# Editing a nanobody against ferrous iron transport protein A

The target is ferrous iron transport protein A from Eubacteriales: MNHIGMLSDLGEGQKAIVSAVDYPEESMRRRLQDLGLIKGTEVICIRKSPLGDPVAYQIRGAIIALRVEDSSCIRIMYSEEM

The starting binder is a nanobody (VHH): QVQLVESGGGLVQAGGSLRLSCAASRSLSDILGVGWYRQAPGKQRELVADINEKGRAYYADSVKGRFTIARDNAKNTAYLQMNSLKPEDTAVYYCNALPDLSPNSLLWGQGTQVTVSS

The predicted pose of the binder on its target:
Amino acid sequence: MNHIGMLSDLGEGQKAIVSAVDYPEESMRRRLQDLGLIKGTEVICIRKSPLGDPVAYQIRGAIIALRVEDSSCIRIMYSEEM
Amino acid sequence: QVQLVESGGGLVQAGGSLRLSCAASRSLSDILGVGWYRQAPGKQRELVADINEKGRAYYADSVKGRFTIARDNAKNTAYLQMNSLKPEDTAVYYCNALPDLSPNSLLWGQGTQVTVSS
């Protein structure tokens, strides 16, 4: 079963596949894509701050921290039920 | 990459105070969050306190009311003020920083020993 959501919804230890980057500003959208946030890339939520923000993700073997405001603009699909 | 150096640890009697420092090799204004962790022998590393770029802080229940985390972006340093120390607080303390939009952003210092004698 596939779930569609935003990267900001991914729970610690969960995996997902990026389906789109819907960031309205082009320069940030390109920056996120250059970091590997492109359609078909697997992401893993490594660690969430207890404050809920920021969150660290594993993307193509690198660990990258994102603000929730940025990760809420990244569409994902994941196969595990929460 | 950000390099982190912890300092300020030492031996202190119960009820005493210590202030830990975490000096960063680059501006903390590019850092989304700074956290202090501790690890006692035979235990897992645990989060003690965390502060985000907006200055909002989290504290573990075991230290709430006794510890205060702060960041000074002008000095590229984060601090952990530890008051009313207990023998249970004995551990190696580590700081960790999460830089904005940078690969390999989980950086740890070498740690600083805090020993609280009763």

The site centres on a largely hydrophobic target strand, Ala62 to Leu66. Around it lie the target's helical Met28, Arg31 and Leu35, a loop carrying Ser49, Pro50, Leu51 and Pro54, and the charged Arg47, Arg67 and Asp70. The binder's CDR3 runs along the strand, while CDR2 faces the loop. Numbering is sequential along each chain and follows no antibody scheme.

All structures and binding effects here are computed predictions, not experimental findings. Each trial is compared with the baseline, the best design so far.

Trial 1. R56Y, in CDR2, is predicted to be tolerated. The binder's Arg56 rests against target Leu51, probably through its hydrocarbon stem, whereas tyrosine only grazes it. In CDR3, Ser105 also loses its hydrogen bonds to the backbone of target Ile63. These losses appear to cost little, but without a gain the baseline stays.

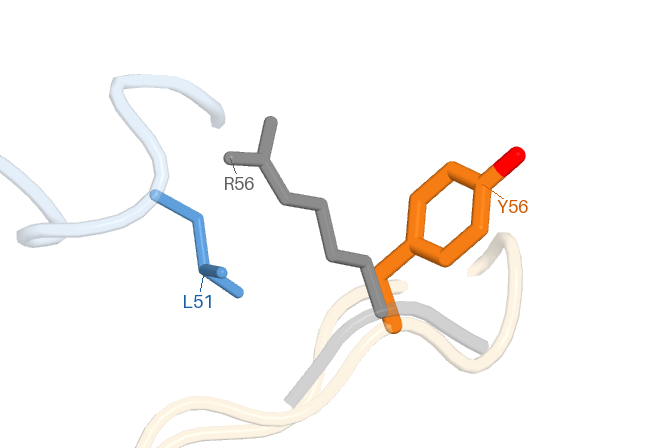
R56Y beside target Leu51, with the old side chain in gray, the new one in orange and the target residue in blue. Dashes in these pictures mark polar contacts in a single prediction; the text follows the consensus of the predictions, so the two can differ.

Trial 2. The CDR3 pair L98I/P99D is predicted to be damaging. In the baseline, Leu98 lies against target Ala65, which Pro99 scarcely reaches; the variant has no reliable bound position. Branching nearer the backbone, loss of proline's rigidity or a charge beside a nonpolar surface could each be responsible, and the paired edits cannot be separated.

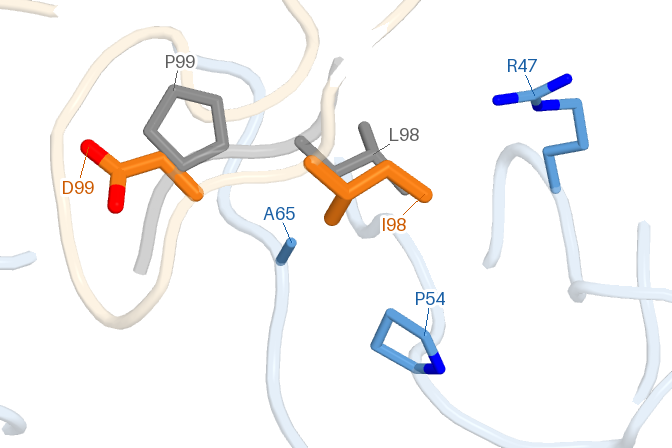
L98I/P99D with target Arg47, Pro54 and Ala65.

Trial 3. D50F, in CDR2, is predicted to be damaging. The binder's Asp50 hydrogen-bonds to target Ser49, and with phenylalanine there the complex becomes uncertain. The ring cannot make that bond and may be too bulky to fit against the target loop.

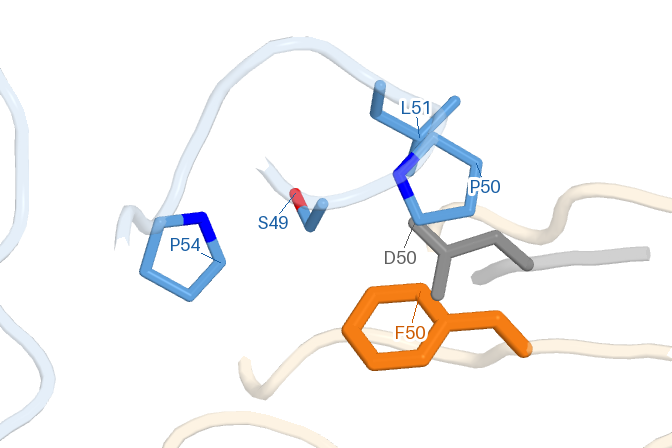
D50F with target Ser49, Pro50, Leu51 and Pro54.

Trial 4. For S102L, in CDR3, the predicted effect is damaging. The binder's Ser102 only brushes target Ile63 and Ile64, yet the leucine variant cannot be placed with confidence. The contacts do not explain this, though a small polar residue may suit the shape of CDR3.

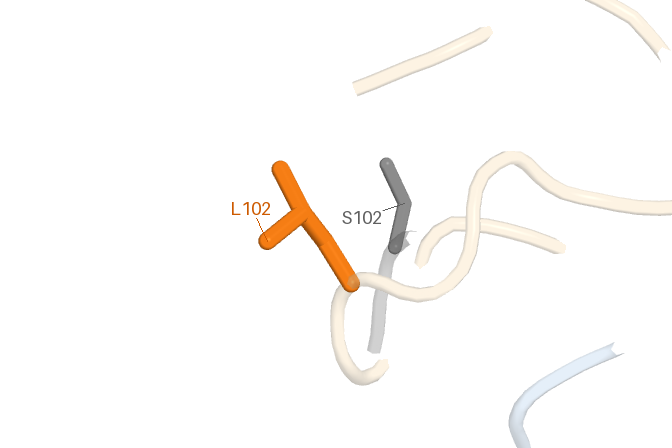
S102L laid onto the earlier design's pose, with no target residue near enough to draw.

Trial 5. Y58L, in CDR2, is predicted to be damaging. The binder's Tyr58 covers target Pro50 and Leu51, and no dependable arrangement emerges with leucine. Aromatic rings stack well on proline, so this patch may need a broad, flat face as well as hydrophobicity.

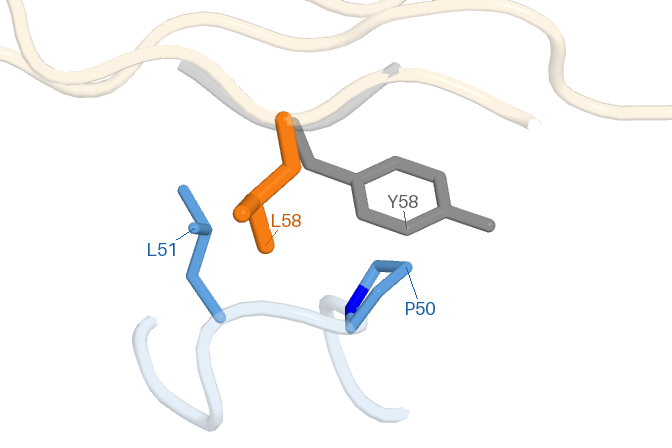
Y58L laid onto the earlier design's pose, with target Pro50 and Leu51.

Trial 6. At the base of CDR3, N96S is predicted to be tolerated. Asn96 hydrogen-bonds to target Arg47, which the shorter serine hardly reaches. Elsewhere, binder Lys54 gains a salt bridge to target Asp53, while binder Leu106 loses its packing against target Ile63. Gains and losses may cancel, and the baseline keeps Asn96.

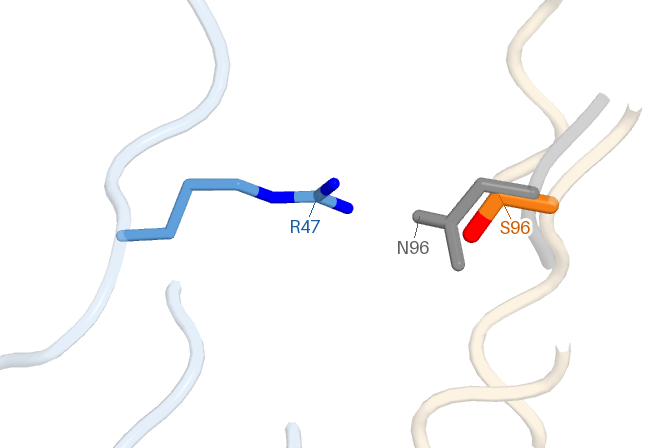
N96S beside target Arg47.

Trial 7. The CDR2 edit K54I is predicted to be damaging. The binder's Lys54 makes only glancing contact with target Asp53, but the isoleucine variant's placement is uncertain. Opposite charges attract without close packing, so lysine may contribute more than its slight contact suggests.

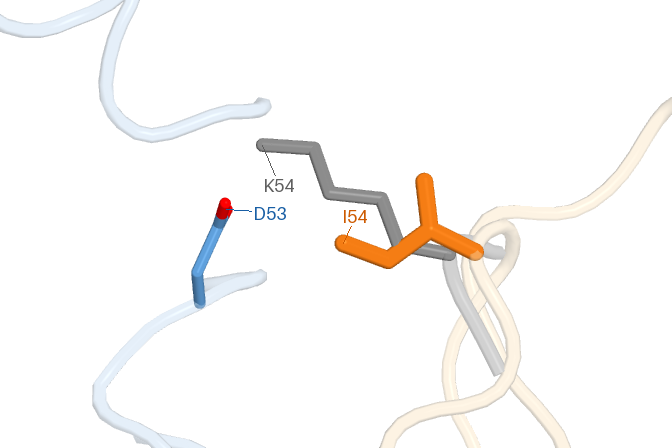
K54I overlaid on the earlier design's pose, with target Asp53.

Trial 8. N96Y, in CDR3, is predicted to be damaging. It removes the asparagine that hydrogen-bonds to target Arg47 and leaves no convincing complex. Serine gives up the same bond without a net penalty, so tyrosine's bulk is the likelier problem.

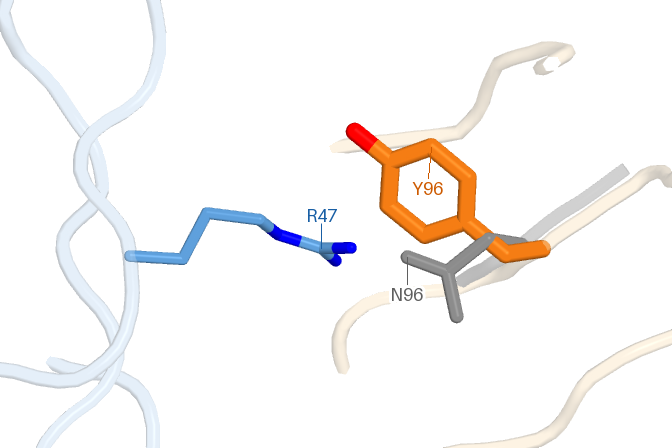
N96Y overlaid on the earlier design's pose, with target Arg47.

Trial 9. Together, the CDR3 edits L101W/P103V are predicted to be damaging. The binder's Leu101 nestles among target Met28, Arg31 and Leu35, with a backbone hydrogen bond to Arg31, and binder Pro103 also meets Leu35. The variant finds no trustworthy fit. Tryptophan may be too large, or valine may loosen a turn held by proline; this trial cannot distinguish the two.

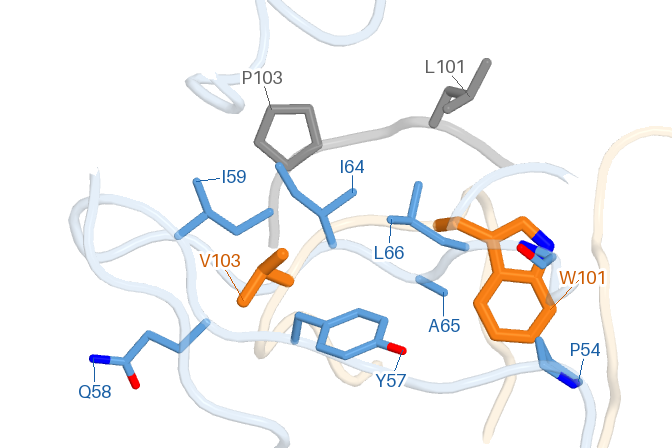
L101W/P103V laid onto the earlier design's pose, with target residues including Ile64, Ala65, Leu66 and Arg67.

Trial 10. G33S, in CDR1, is predicted to be advantageous. Gly33 hardly meets target Pro54, whereas serine sits against it. In CDR2, Asp50 trades its hydrogen bond to target Ser49 for packing against target Pro50, and Asn52 loses its packing against target Leu51. The small side chain plausibly fills a gap and adjusts how the binder sits on the loop. G33S enters the baseline.

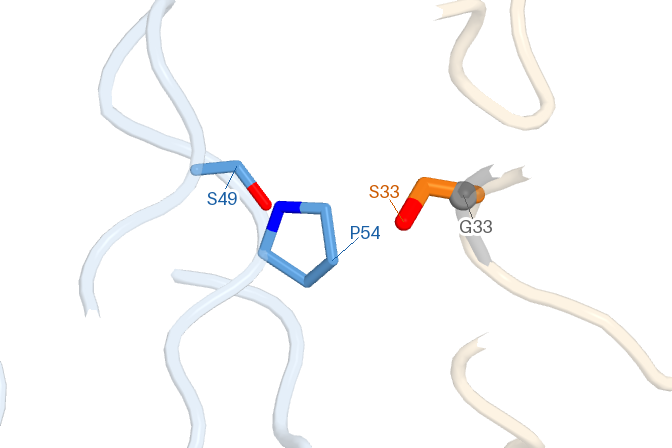
G33S with target Ser49 and Pro54.

Trial 11. P103L, in CDR3, is predicted to be severely damaging. The binder's Pro103 leans on target Leu35, and the leucine variant lacks a well-defined bound position. Leucine could supply nonpolar contact too, so what is missed may be proline's compact shape or its restraint on the backbone.

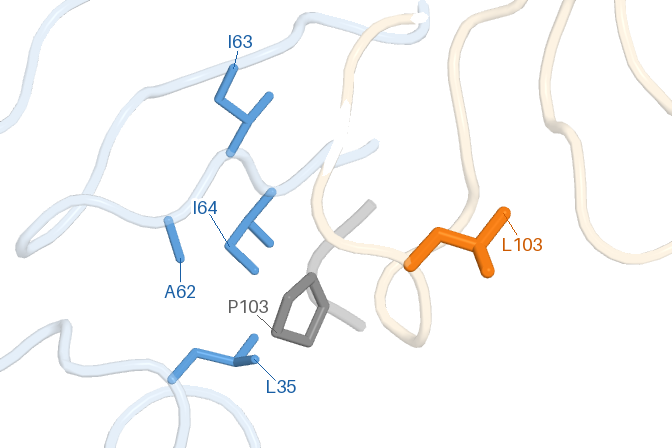
P103L with target Leu35, Ala62, Ile63 and Ile64.

Trial 12. The CDR3 edit L101Y is predicted to be damaging. In this baseline, Leu101 contacts target Met28 and Leu35 and keeps its backbone hydrogen bond to Arg31. Tyrosine touches target Met28, Arg31, Ala65, Leu66 and Asp70, and hydrogen-bonds to Asp70 and the Arg67 backbone. However, it gives up the Leu35 contact and the Arg31 bond. A wider reach apparently does not make up for leucine's fit against the helix.

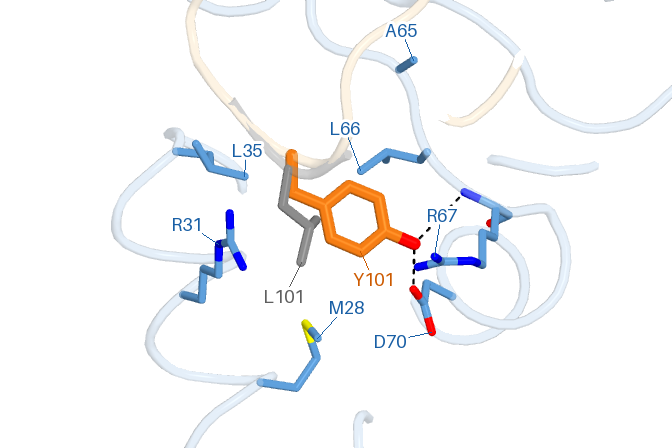
L101Y with target residues including Met28, Arg31, Leu35, Arg67 and Asp70.

Trial 13. In CDR2, R56K is predicted to be tolerated. Lysine keeps the positive charge but only skims target Leu51, against which arginine packs. Taken with R56Y, this suggests that neither the charge nor close packing is critical here. Arg56 remains in the baseline.

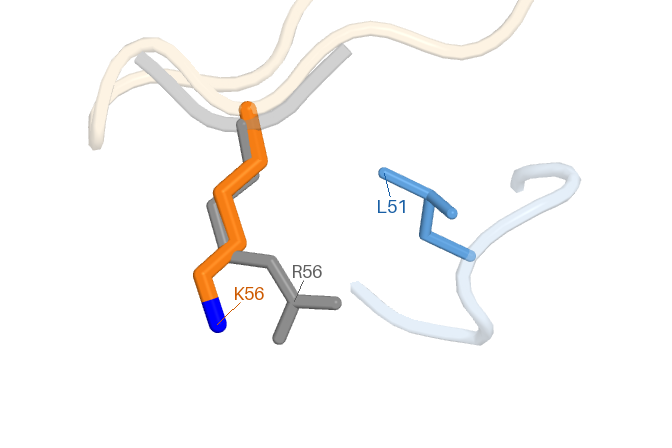
R56K beside target Leu51.

Trial 14. For L101S, in CDR3, the predicted effect is severely damaging. Serine removes the hydrophobic side chain that meets target Met28 and Leu35, and the binder can no longer be placed reliably. With tyrosine also unfavorable, the position seems to call for a medium-sized aliphatic residue.

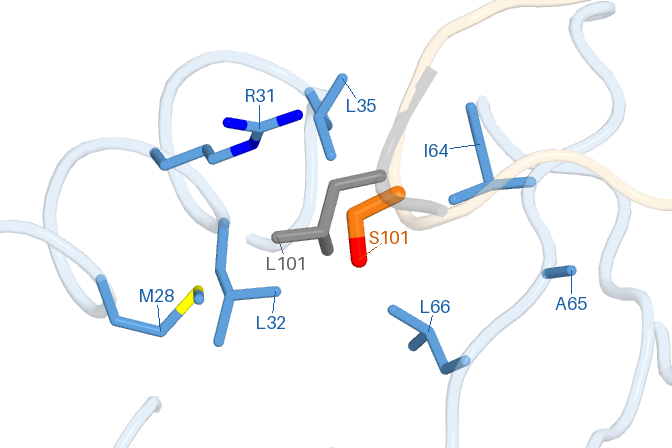
L101S with target residues including Met28, Arg31, Leu32 and Leu35.

Trial 15. S105G, in CDR3, is predicted to be advantageous. Although Ser105 bonds to the target strand in the starting design, it has no consistent contact in the current baseline. Glycine makes a backbone-to-backbone hydrogen bond with target Ile63, perhaps because a flexible residue without a side chain can approach more closely. Binder Leu98 also gains contact with target Pro54, while binder Asp100 comes near the like-charged target Asp70, a possible repulsion. S105G joins G33S in the baseline.

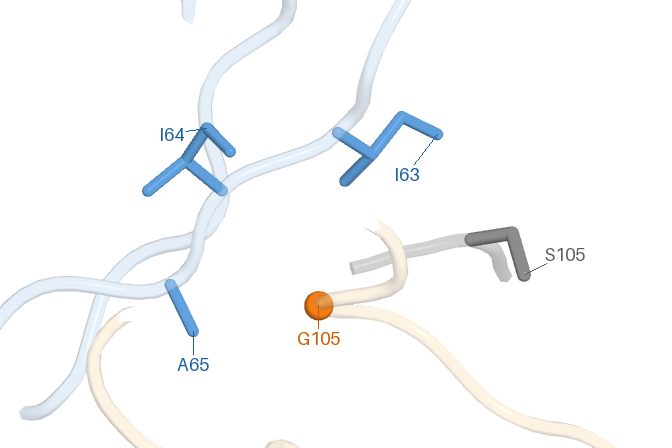
S105G with target Ile63, Ile64 and Ala65, the old binder laid onto the new pose.

Trial 16. L98F, in CDR3, is predicted to be severely damaging. Leu98 fits against target Pro54 and Ala65; phenylalanine keeps both and extends to target Arg47, Lys48, Ser49, Val55 and Ala56. Binder Leu106 shifts from target Ile63 to Arg47 and Ala56, and binder Asp100 is no longer close to target Asp70. The ring may wedge CDR3 out of position, outweighing both the added contacts and the eased repulsion.

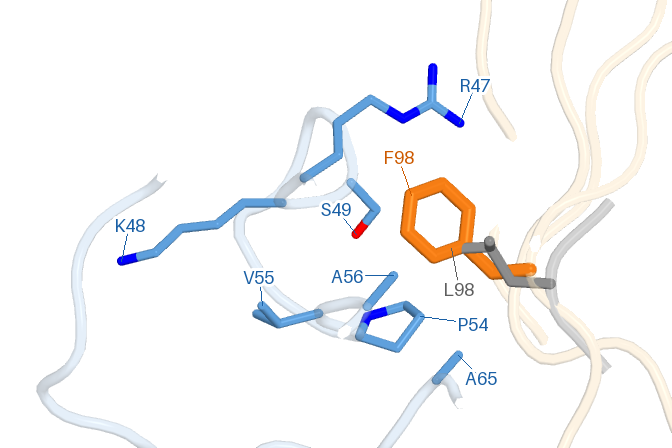
L98F with target residues including Arg47, Ser49, Pro54, Ala56 and Ala65.

Trial 17. The CDR3 pair P99I/D100Y is predicted to be advantageous. Ile99, like the proline before it, only grazes target Ala65. Asp100 forms a salt bridge with target Arg67 but lies near target Asp70; Tyr100 instead lies against target Leu66, Arg67 and Asp70 and hydrogen-bonds to the latter two. A neutral, polar ring plausibly suits this mixed-charge patch better than an acid does. Neither edit is tested alone, so the credit belongs to the pair, and both are carried forward.

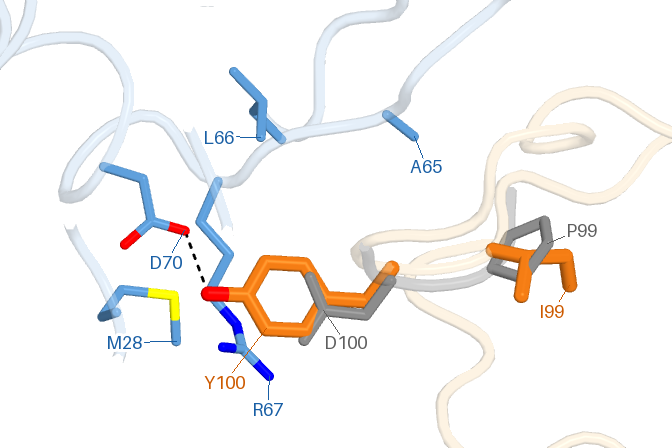
P99I/D100Y with target Met28, Ala65, Leu66, Arg67 and Asp70.

The best design overall carries G33S/P99I/D100Y/S105G. It is predicted to be far better than the start, and its interface is modelled with confidence.

Its sequence is: QVQLVESGGGLVQAGGSLRLSCAASRSLSDILSVGWYRQAPGKQRELVADINEKGRAYYADSVKGRFTIARDNAKNTAYLQMNSLKPEDTAVYYCNALIYLSPNGLLWGQGTQVTVSS

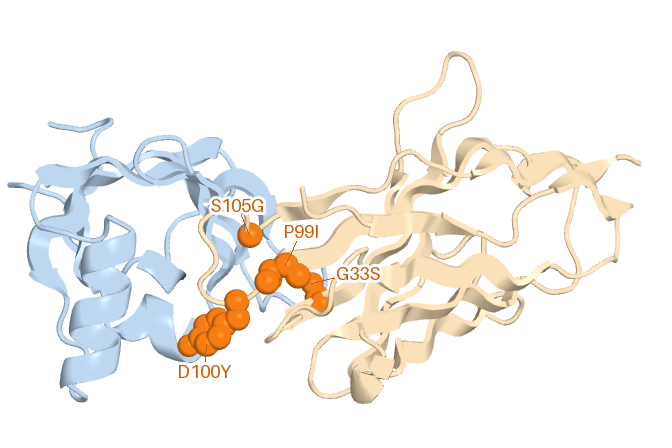
The whole final complex, with the target in pale blue, the binder in pale orange and the side chains that differ from the start as orange spheres.

Against this target, the predictions favor a CDR3 whose hydrophobic side chains are closely matched in size to the surface. Leucine is the best residue tried at binder position 98, against target Pro54 and Ala65, and at 101, against target Met28 and Leu35. Proline is preferred at 103, possibly for loop shape, since its Leu35 contact is not a feature of the final interface. Glycine at 105 pairs its backbone with target Ile63, which binder Leu106 also contacts. Tyrosine at 100, accompanied by Ile99, engages both target Arg67 and Asp70.

Along the target loop, the predictions favor a small serine at binder position 33 against Pro54, and an aromatic Tyr58 over Pro50 and Leu51. Binder position 56 accepts tyrosine or lysine, and 96 accepts a small polar residue. The binder's Leu32, Tyr37, Leu47 and Glu53 also contact the target, but their preferences are untested.

The predictions argue against aromatic rings at binder positions 50, 96, 98 and 101, against shrinking Leu101 to serine, and against hydrophobic replacements for Lys54 or Ser102, even though those two scarcely touch the target. Extra contacts alone are a poor guide here: predicted binding can fall when a larger side chain adds new ones but disturbs the existing fit.